# How Does a Nanobody Hold a Loop-Lined Patch on an MmcQ/YjbR Protein?

How do you grip a surface that offers one greasy bump, a flexible glycine-containing loop and a cluster of positive charge, all at once? That is the problem posed by this site on an MmcQ/YjbR family DNA-binding protein from Enterococcus diestrammenae. A binder needs nonpolar surface for the bump, polar partners for exposed loop backbone, and something that tolerates arginine and lysine. The structures and effects discussed here are all computed: plausible expectations from a model, not laboratory measurements.

Target (possibly one domain of the full protein): MLQRAVVSEYISTNFGTSEDFLFEKHPSFGVFRHPISGKWFGVLMEIPRRKLYVSEADDEDIVILNVKINPELGEILRNKPGIYAAYHMNKQHWVSLDLSQLSELSEVVQLVEDSFKLTR

Starting nanobody, the first template: QVQLVESGGGLVQAGDSLRLSCAASGLTSRINAMGWFRQAPGREREFVASIIRNGDTYYGTDSVKGRFAISRDNAKNTMYLQMNSLKPEDTAVYYCAANVRLPGGRFERYWGQGTQVTVSS

Predicted structure:
Amino acid sequence: MLQRAVVSEYISTNFGTSEDFLFEKHPSFGVFRHPISGKWFGVLMEIPRRKLYVSEADDEDIVILNVKINPELGEILRNKPGIYAAYHMNKQHWVSLDLSQLSELSEVVQLVEDSFKLTR
Amino acid sequence: QVQLVESGGGLVQAGDSLRLSCAASGLTSRINAMGWFRQAPGREREFVASIIRNGDTYYGTDSVKGRFAISRDNAKNTMYLQMNSLKPEDTAVYYCAANVRLPGGRFERYWGQGTQVTVSS
């Protein structure tokens, strides 16, 4: 299980930014913005499992990372373990990475880098 | 503490070019990105272009991309905005901005005073 803090520190360190907690009703939602433009390129969220897995009996909280994608690659990406249609955001342009299904930071690095370039 | 000073603004005719400069001073080693915003009267400040420490560049709209080019001279701690094929719609105050690392892993955006660009038809 990839830890929230590991992902947050990686993004903050490598992209020169920090989590913004913008939502009073969702205090765990952390937004990463481009240093100058302020465009969102990542969102860390703690959500009930049922928000992502429609037929799941287990409703424990999970941590997801939303990142922007090239919509032409969406079907391929969503077929990979741990990558799903985005919770809360545009499902054609974003995916959710379920950190509980991932074990290593290397599994998210390229997707975060791609999101940073796409969100300019 | 970082200070930013813009220069190069002025009055030009549509179709002309201008180059804006932004000189950074102070704790410039803590700057990880620089960029330009502009603000026309009665409008909100809008993102124009940015350049990251690694040299990557980003542009706000398609109408700016292809006409404007951001660049940096690290030896002079100076960022430039080359503006070509200027239109009356480009008339605004142009502000330099820098993203600066603060103690405790925080970041803050610093602003210059702005330089006026006026494009007449």

Numbering runs sequentially along each chain, not by an antibody scheme. On the target, Ile36 is the bump, beside Pro35; Gly16, Thr17 and Ser18 form the loop; Arg120 and Lys117 supply the charge, near Phe116.

## The Pro35-Ile36 loop

What do Ala33Tyr, Phe107Tyr and Arg109Trp do together? In the template, Ala33 in CDR1 sits against target Pro35 and Ile36. In CDR3, Phe107 covers Gly16 and Thr17, while Arg109 hydrogen-bonds to the backbone of Ile36.

Prediction: this variant underperforms in silico by a wide margin, so the template stands. The model settles on no reliable placement, leaving the new contacts unknown. Added bulk may crowd the interface, but the three swaps cannot be separated.

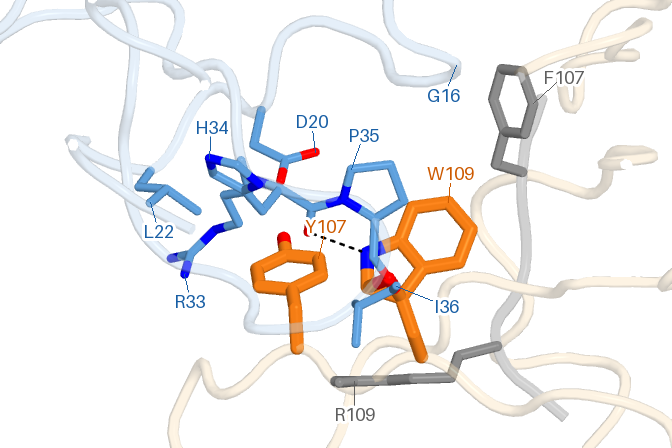
Close-up of Arg109Trp and Phe107Tyr near target Gly16, His34, Pro35 and Ile36, with the old side chains gray, the new ones orange and the target's residues blue. Only one of the repeated predictions is pictured each time, with dashes for its possible hydrogen bonds; the text goes by what most predictions agree on, which may be fewer bonds.

Does a hydroxyl matter at the edge of Ile36? Ser50, in CDR2, rests against that target residue, and the swap is Ser50Ala.

Prediction: the variant ranks lower, and the template is kept. Its pose is too uncertain to read contacts from. Only a small polar group has gone, yet the packing seen before doesn't explain why that should matter.

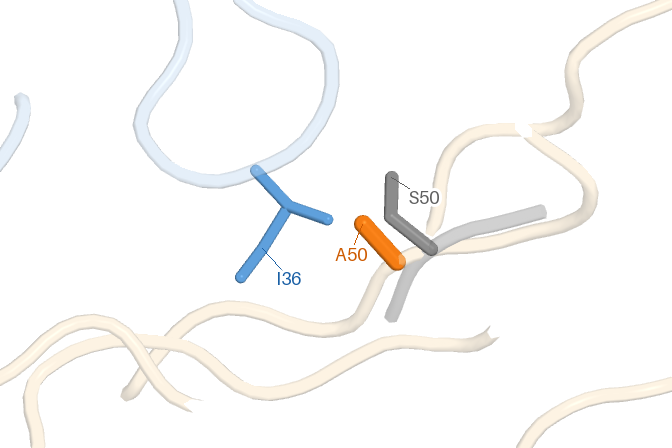
Close-up of Ser50Ala beside target Ile36.

What if Ser50Gly, Ala98Ile and Asn99Ser arrive at once? Ser50 packs against Ile36, and Ala98 in CDR3 only grazes it. Asn99, also in CDR3, hydrogen-bonds to the backbone of Gly16 and leans on Pro35.

Prediction: the combination is strongly deleterious, and the template does not change. No trustworthy pose emerges. Glycine removes a side chain while isoleucine adds bulk, so either could contribute; the trio doesn't say which.

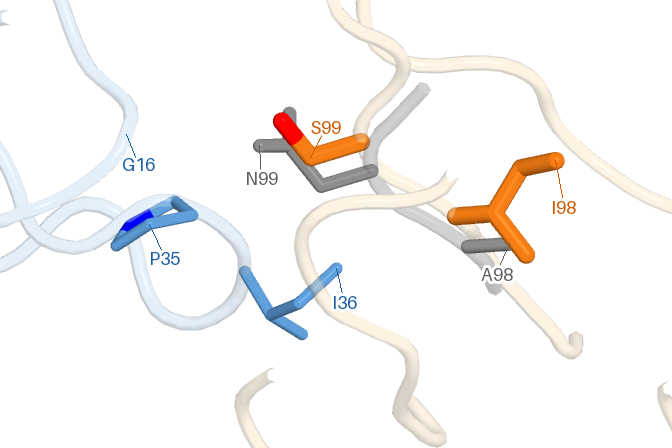
Close-up of Asn99Ser and Ala98Ile near target Gly16, Pro35 and Ile36.

Can an aromatic ring stand in for a charged chain in CDR3? The swap is Arg109Tyr, replacing the arginine that hydrogen-bonds to the Ile36 backbone.

Prediction: the swap is neutral, and the template keeps Arg109. Tyr109 hydrogen-bonds to the backbone of Pro35 and packs on both Pro35 and Ile36. Elsewhere, the backbone of binder Gly60 gains a hydrogen bond to Arg120, while Asn99 loses its bond to Gly16. Nonpolar contact from the ring probably compensates for the lost arginine.

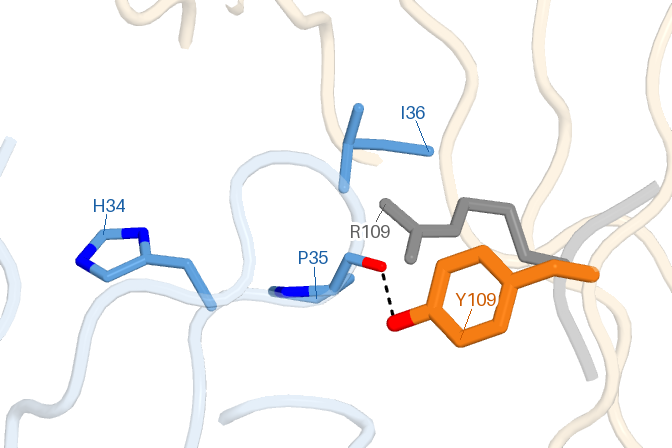
Close-up of Arg109Tyr near target His34, Pro35 and Ile36.

## From Ile36 out to Arg120

How much do two aromatic side chains contribute? Tyr58 in CDR2 lies against target His34, Phe116 and Arg120, and Phe107 covers Gly16 and Thr17. The swaps are Tyr58Ala and Phe107Ser.

Prediction: the variant ranks far lower, and the template remains. The model gives no dependable pose. Both swaps replace a large ring with a small side chain, so lost contact area is a likely cause, though its division between the two is unknown.

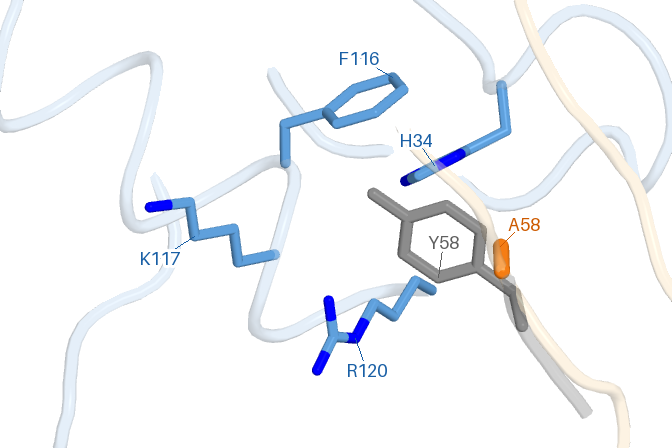
Close-up of Tyr58Ala near target His34, Phe116, Lys117 and Arg120.

Is there room for more bulk in CDR1? Here Ala33Ile and Gly35Ser are joined by Asp56Pro in CDR2. Ala33 packs on Pro35 and Ile36, Gly35 just brushes Ile36, and Asp56 has no steady target contact.

Prediction: these swaps are markedly deleterious as a set, and the template is retained. The new arrangement cannot be placed with confidence. Larger side chains at 33 and 35 may crowd Ile36, but proline could equally disturb CDR2.

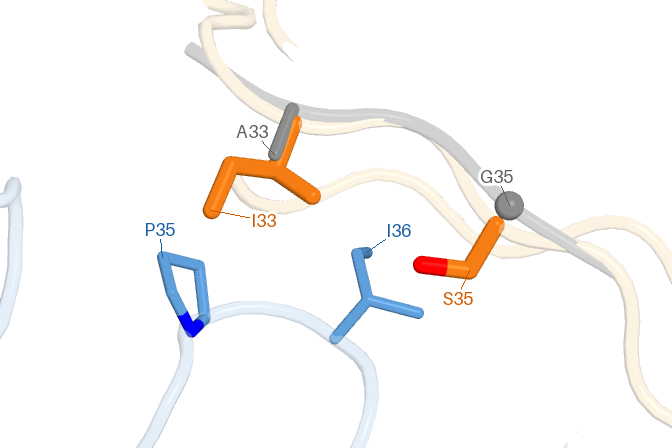
Close-up of Ala33Ile and Gly35Ser, laid onto the earlier design's pose, near target Pro35 and Ile36.

What can be done with residues that hardly take part? Neither Ile52 in CDR2 nor Gly105 in CDR3 holds a steady target contact. The swaps are Ile52Met and Gly105Asn.

Prediction: the pair outperforms the template in silico, and both swaps are carried forward. Met52 lightly touches Phe116, and Asn105 lightly touches Glu9, Ser12 and Ser18. The Gly60 backbone also hydrogen-bonds to Arg120. Asparagine perhaps helps by offering a polar side chain to polar neighbors, but the credit is shared.

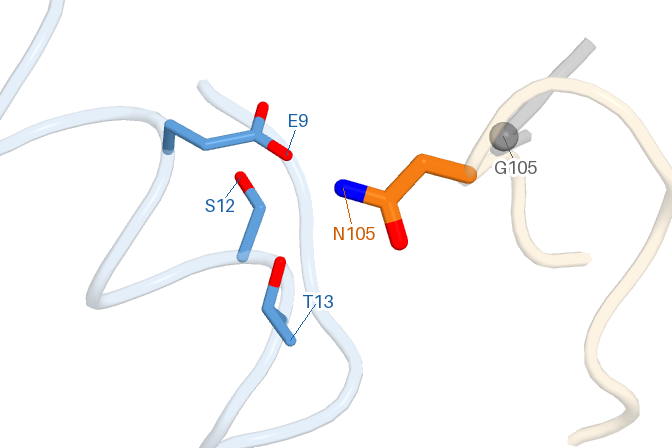
Close-up of Gly105Asn near target Glu9, Ser12 and Thr13.

What is the tyrosine hydroxyl worth in CDR2? Tyr58 now packs on His34, Phe116, Lys117 and Arg120. The swap is Tyr58Phe, alone.

Prediction: this is beneficial, and Phe58 joins the template. The ring still packs on His34, Phe116 and Arg120, though the Gly60 backbone bond to Arg120 disappears. Presumably the nonpolar ring does the useful work here, and the hydroxyl adds little.

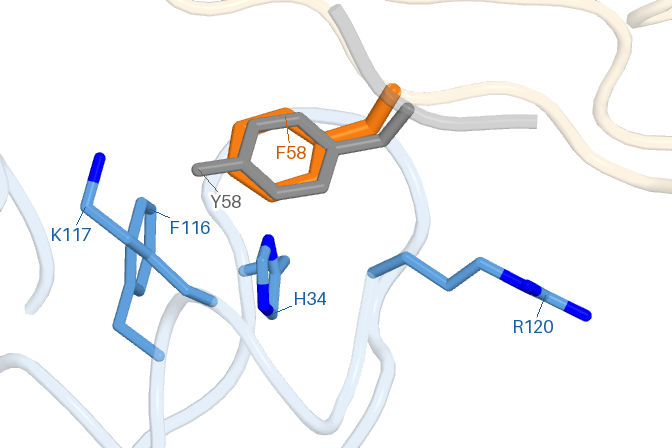
Close-up of Tyr58Phe near target His34, Phe116, Lys117 and Arg120.

## The Gly16 loop

Could Tyr59Asp, Asn99Phe and Arg101Tyr reshape the grip? Tyr59 in CDR2 skims Arg120. Asn99 hydrogen-bonds to the Gly16 backbone and packs on Pro35, while Arg101 in CDR3 lightly meets Ser12, Thr13 and Gly16.

Prediction: the variant falls far below the template, which stays put. Without a confident pose, the new contacts can't be judged. Charge, size and polarity all change together, so no single cause can be named.

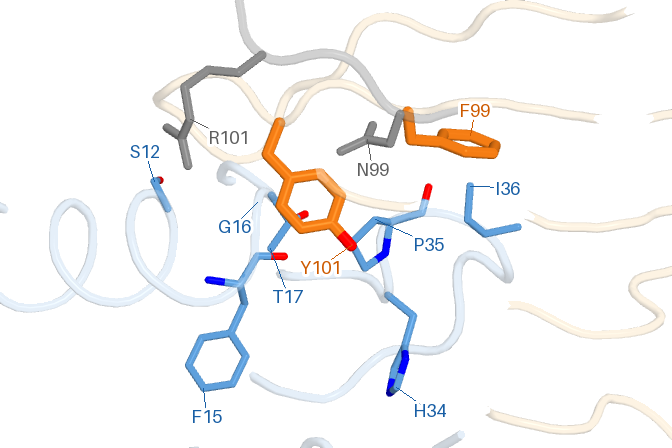
Close-up of Asn99Phe and Arg101Tyr, laid onto the earlier design's pose, near target Ser12, Gly16, Thr17 and Pro35.

Would polar side chains suit this loop better? The swaps are Ser50Asp, Arg101Leu and Phe107Asn. Ser50 packs on Ile36, Arg101 makes light contact with Ser12, Thr13 and Gly16, and Phe107 covers Gly16, Thr17 and Ser18.

Prediction: together they are heavily deleterious, so none is kept. Asp50 still packs on Ile36, Leu101 brushes Gly16, Thr17 and Ser18, and Asn107 hydrogen-bonds to Thr17 and Ser18. The Asn105 backbone gains a bond to Ser18. But Phe58 loses its packing on His34 and Phe116, and binder Asp62 loses its salt bridge with Arg120. The new hydrogen bonds apparently don't repay those losses.

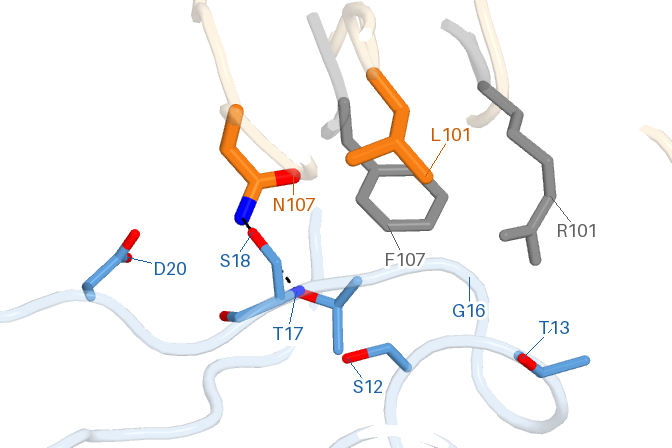
Close-up of Phe107Asn and Arg101Leu near target Ser12, Thr13, Gly16, Thr17 and Ser18.

What about a modest enlargement in CDR1, Ala33Val, paired with Tyr59Gln? Ala33 packs on Pro35 and Ile36; Tyr59 only grazes Arg120.

Prediction: the pair ranks far lower, leaving the template as it was. Again, the pose is unreliable. Valine's extra bulk or the loss of an aromatic ring at 59 could be responsible.

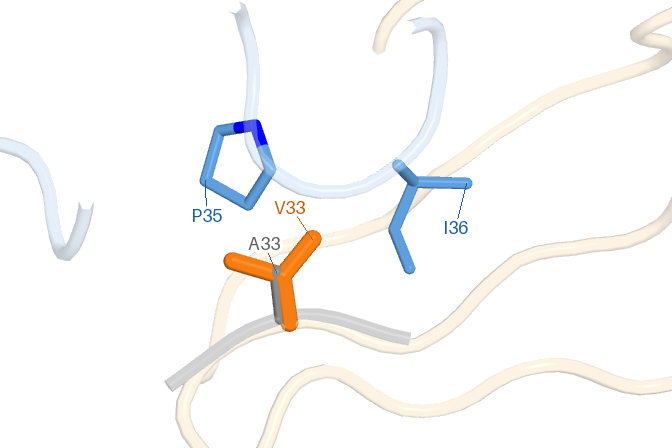
Close-up of Ala33Val near target Pro35 and Ile36.

## Ile36 and its surroundings

Can CDR side chains be trimmed while a positive charge is kept? The swaps are Met34Ala, Asn99Ser and Arg109Lys. Met34 in CDR1 barely reaches Ile36. Asn99 bonds to the Gly16 backbone and packs on Pro35, and Arg109 bonds to the Ile36 backbone.

Prediction: the trio ranks higher, and all three swaps enter the template. Ala34 still grazes Ile36, and Ser99 keeps Pro35 but gives up the Gly16 bond. Lys109 retains its backbone bond and now packs on Ile36 too. That added nonpolar contact may help, though the swaps share the credit.

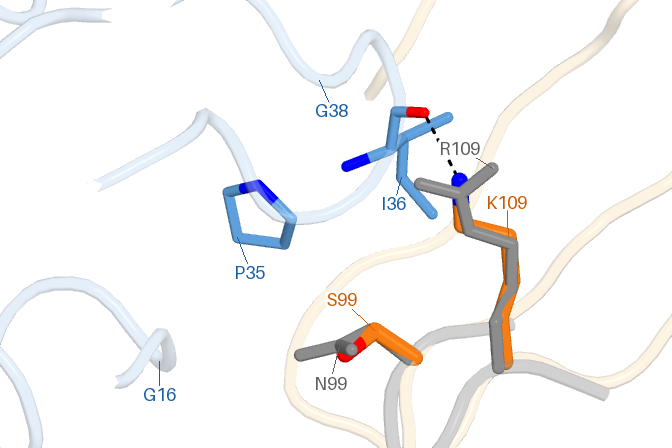
Close-up of Arg109Lys and Asn99Ser near target Gly16, Pro35 and Ile36.

Near so much positive charge, can an acid replace a ring? The swaps are Phe58Glu and Ala98Tyr. Phe58 packs on His34, Phe116, Lys117 and Arg120; Ala98 lightly touches Ile36.

Prediction: the variant is neutral, and the template is not replaced. Glu58 hydrogen-bonds to Ser37, forms a salt bridge with Lys39 and packs on Arg120. Tyr98 still only touches Ile36, and Asn105 gains a bond to Thr13. Against this, Asp62 loses its salt bridge with Arg120, and Lys109 its packing on Ile36. The acid's attraction to lysine plausibly offsets the lost ring contacts.

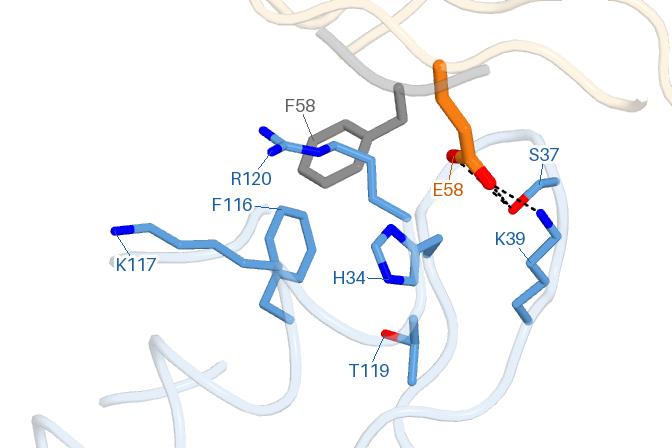
Close-up of Phe58Glu near target Ser37, Lys39, Phe116, Lys117 and Arg120.

Does the shape of a nonpolar side chain matter in CDR2? Met52 now packs on Pro35 and Phe116, and the swap is Met52Leu.

Prediction: the variant underperforms in silico, and Met52 stays. Leu52 packs on the same two residues, but Lys109 no longer packs on Ile36. That distant loss may contribute; the direct contacts don't explain the drop.

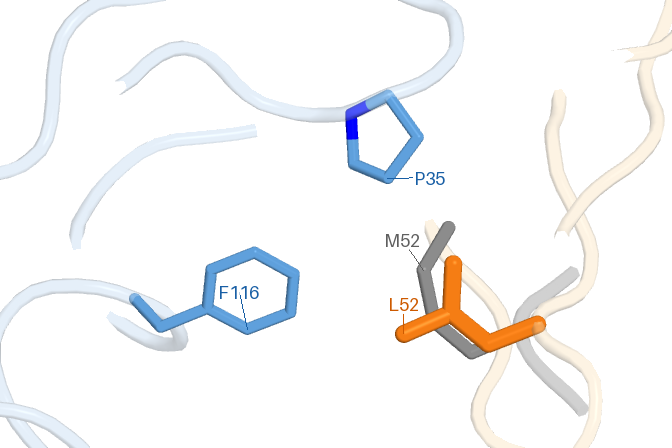
Close-up of Met52Leu near target Pro35 and Phe116.

Is a hydrogen bond to Ile36 enough by itself? Lys109 both bonds to that backbone and packs on the side chain. The swap is Lys109Asn.

Prediction: this single swap is severely deleterious, and Lys109 remains. Asn109 keeps the bond but loses the packing. Ala33 and Phe47 also leave Ile36, and Phe47 trades Ser37 for Arg120. Phe37 gains Ser37, and Ala97 gains Ile36. Asparagine is shorter than lysine, which probably limits its cover over Ile36.

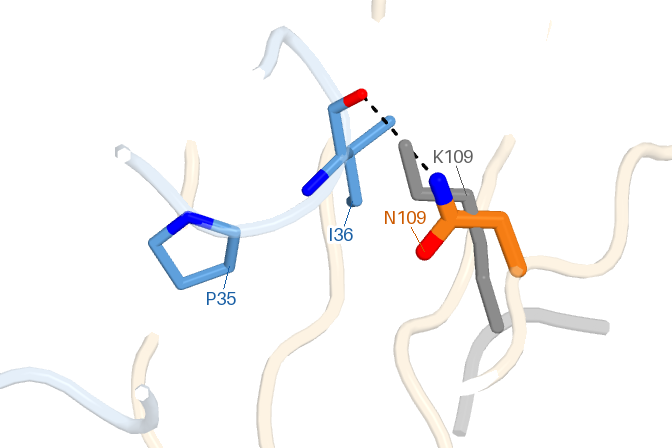
Close-up of Lys109Asn near target Pro35 and Ile36.

What follows from Gly35Gln, Met52Leu and Ser99Asn together? Gly35 brushes Ile36, Met52 packs on Pro35 and Phe116, and Ser99 packs on Pro35.

Prediction: the combination ranks far lower, and the template holds. No firm pose supports a contact-level explanation. Glutamine's bulk next to Ile36 is one suspect, but Met52Leu already ranks lower alone.

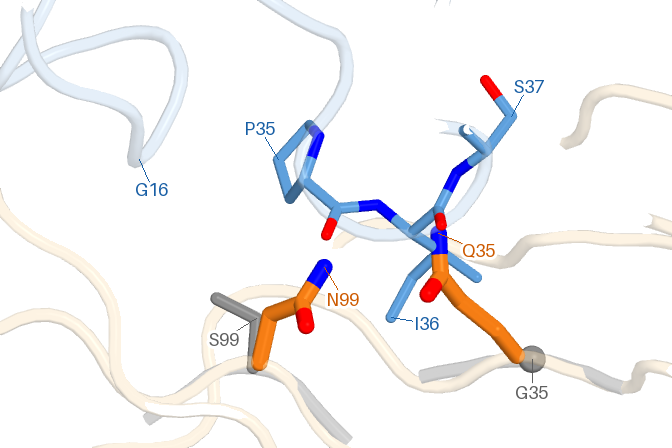
Close-up of Ser99Asn and Gly35Gln, laid onto the earlier design's pose, near target Gly16, Pro35, Ile36 and Ser37.

## The complete interface

The best design overall is the template that carries Met34Ala, Ile52Met, Tyr58Phe, Asn99Ser, Gly105Asn and Arg109Lys. It is predicted to outperform the starting nanobody by a wide margin, with a confidently modelled interface.

Final nanobody: QVQLVESGGGLVQAGDSLRLSCAASGLTSRINAAGWFRQAPGREREFVASIMRNGDTFYGTDSVKGRFAISRDNAKNTMYLQMNSLKPEDTAVYYCAASVRLPGNRFEKYWGQGTQVTVSS

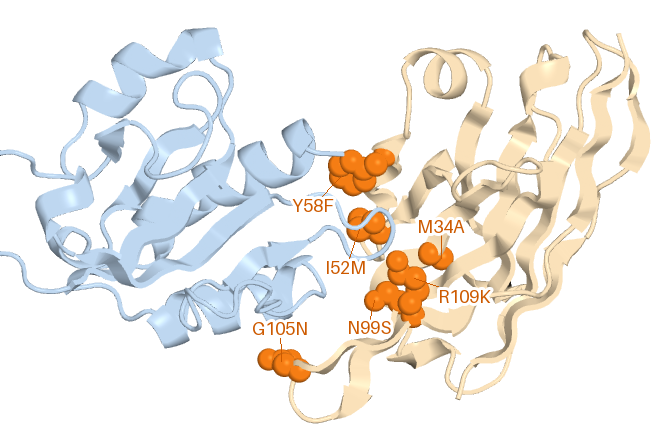
The whole final complex, with the target pale blue, the binder pale orange and the side chains that differ from the start shown as orange spheres.

## What this target wants from a binder

The predictions favor close nonpolar cover over Ile36 and Pro35. Framework Phe37 and Phe47 help supply it, alongside small Ala33 and Ser50. Every larger residue tried at 33 came in a poorly ranked combination, so bulk there is suspect, not proven harmful. At 50, even alanine ranks lower.

Position 109 favors a side chain that can reach Ile36: lysine serves well, tyrosine matches arginine, and asparagine falls short. Position 52 favors methionine over leucine. At 58, phenylalanine beats tyrosine, while glutamate remains a possible alternative because of the nearby positive charge.

Around the Gly16 loop, the favored picture keeps Phe107 as a nonpolar cover, Arg101 bonding to the backbone of Ser12 and Thr13, and Asn105 bonding to Glu9. Asp62 adds a salt bridge to Arg120. Replacements at 101 and 107 fared badly only in company, so their separate costs remain open. Ser99 works in the final setting, although the same swap also appeared in a poor combination.

What is best avoided? Trading nonpolar cover for a hydrogen bond alone, and assuming that similar side chains are interchangeable.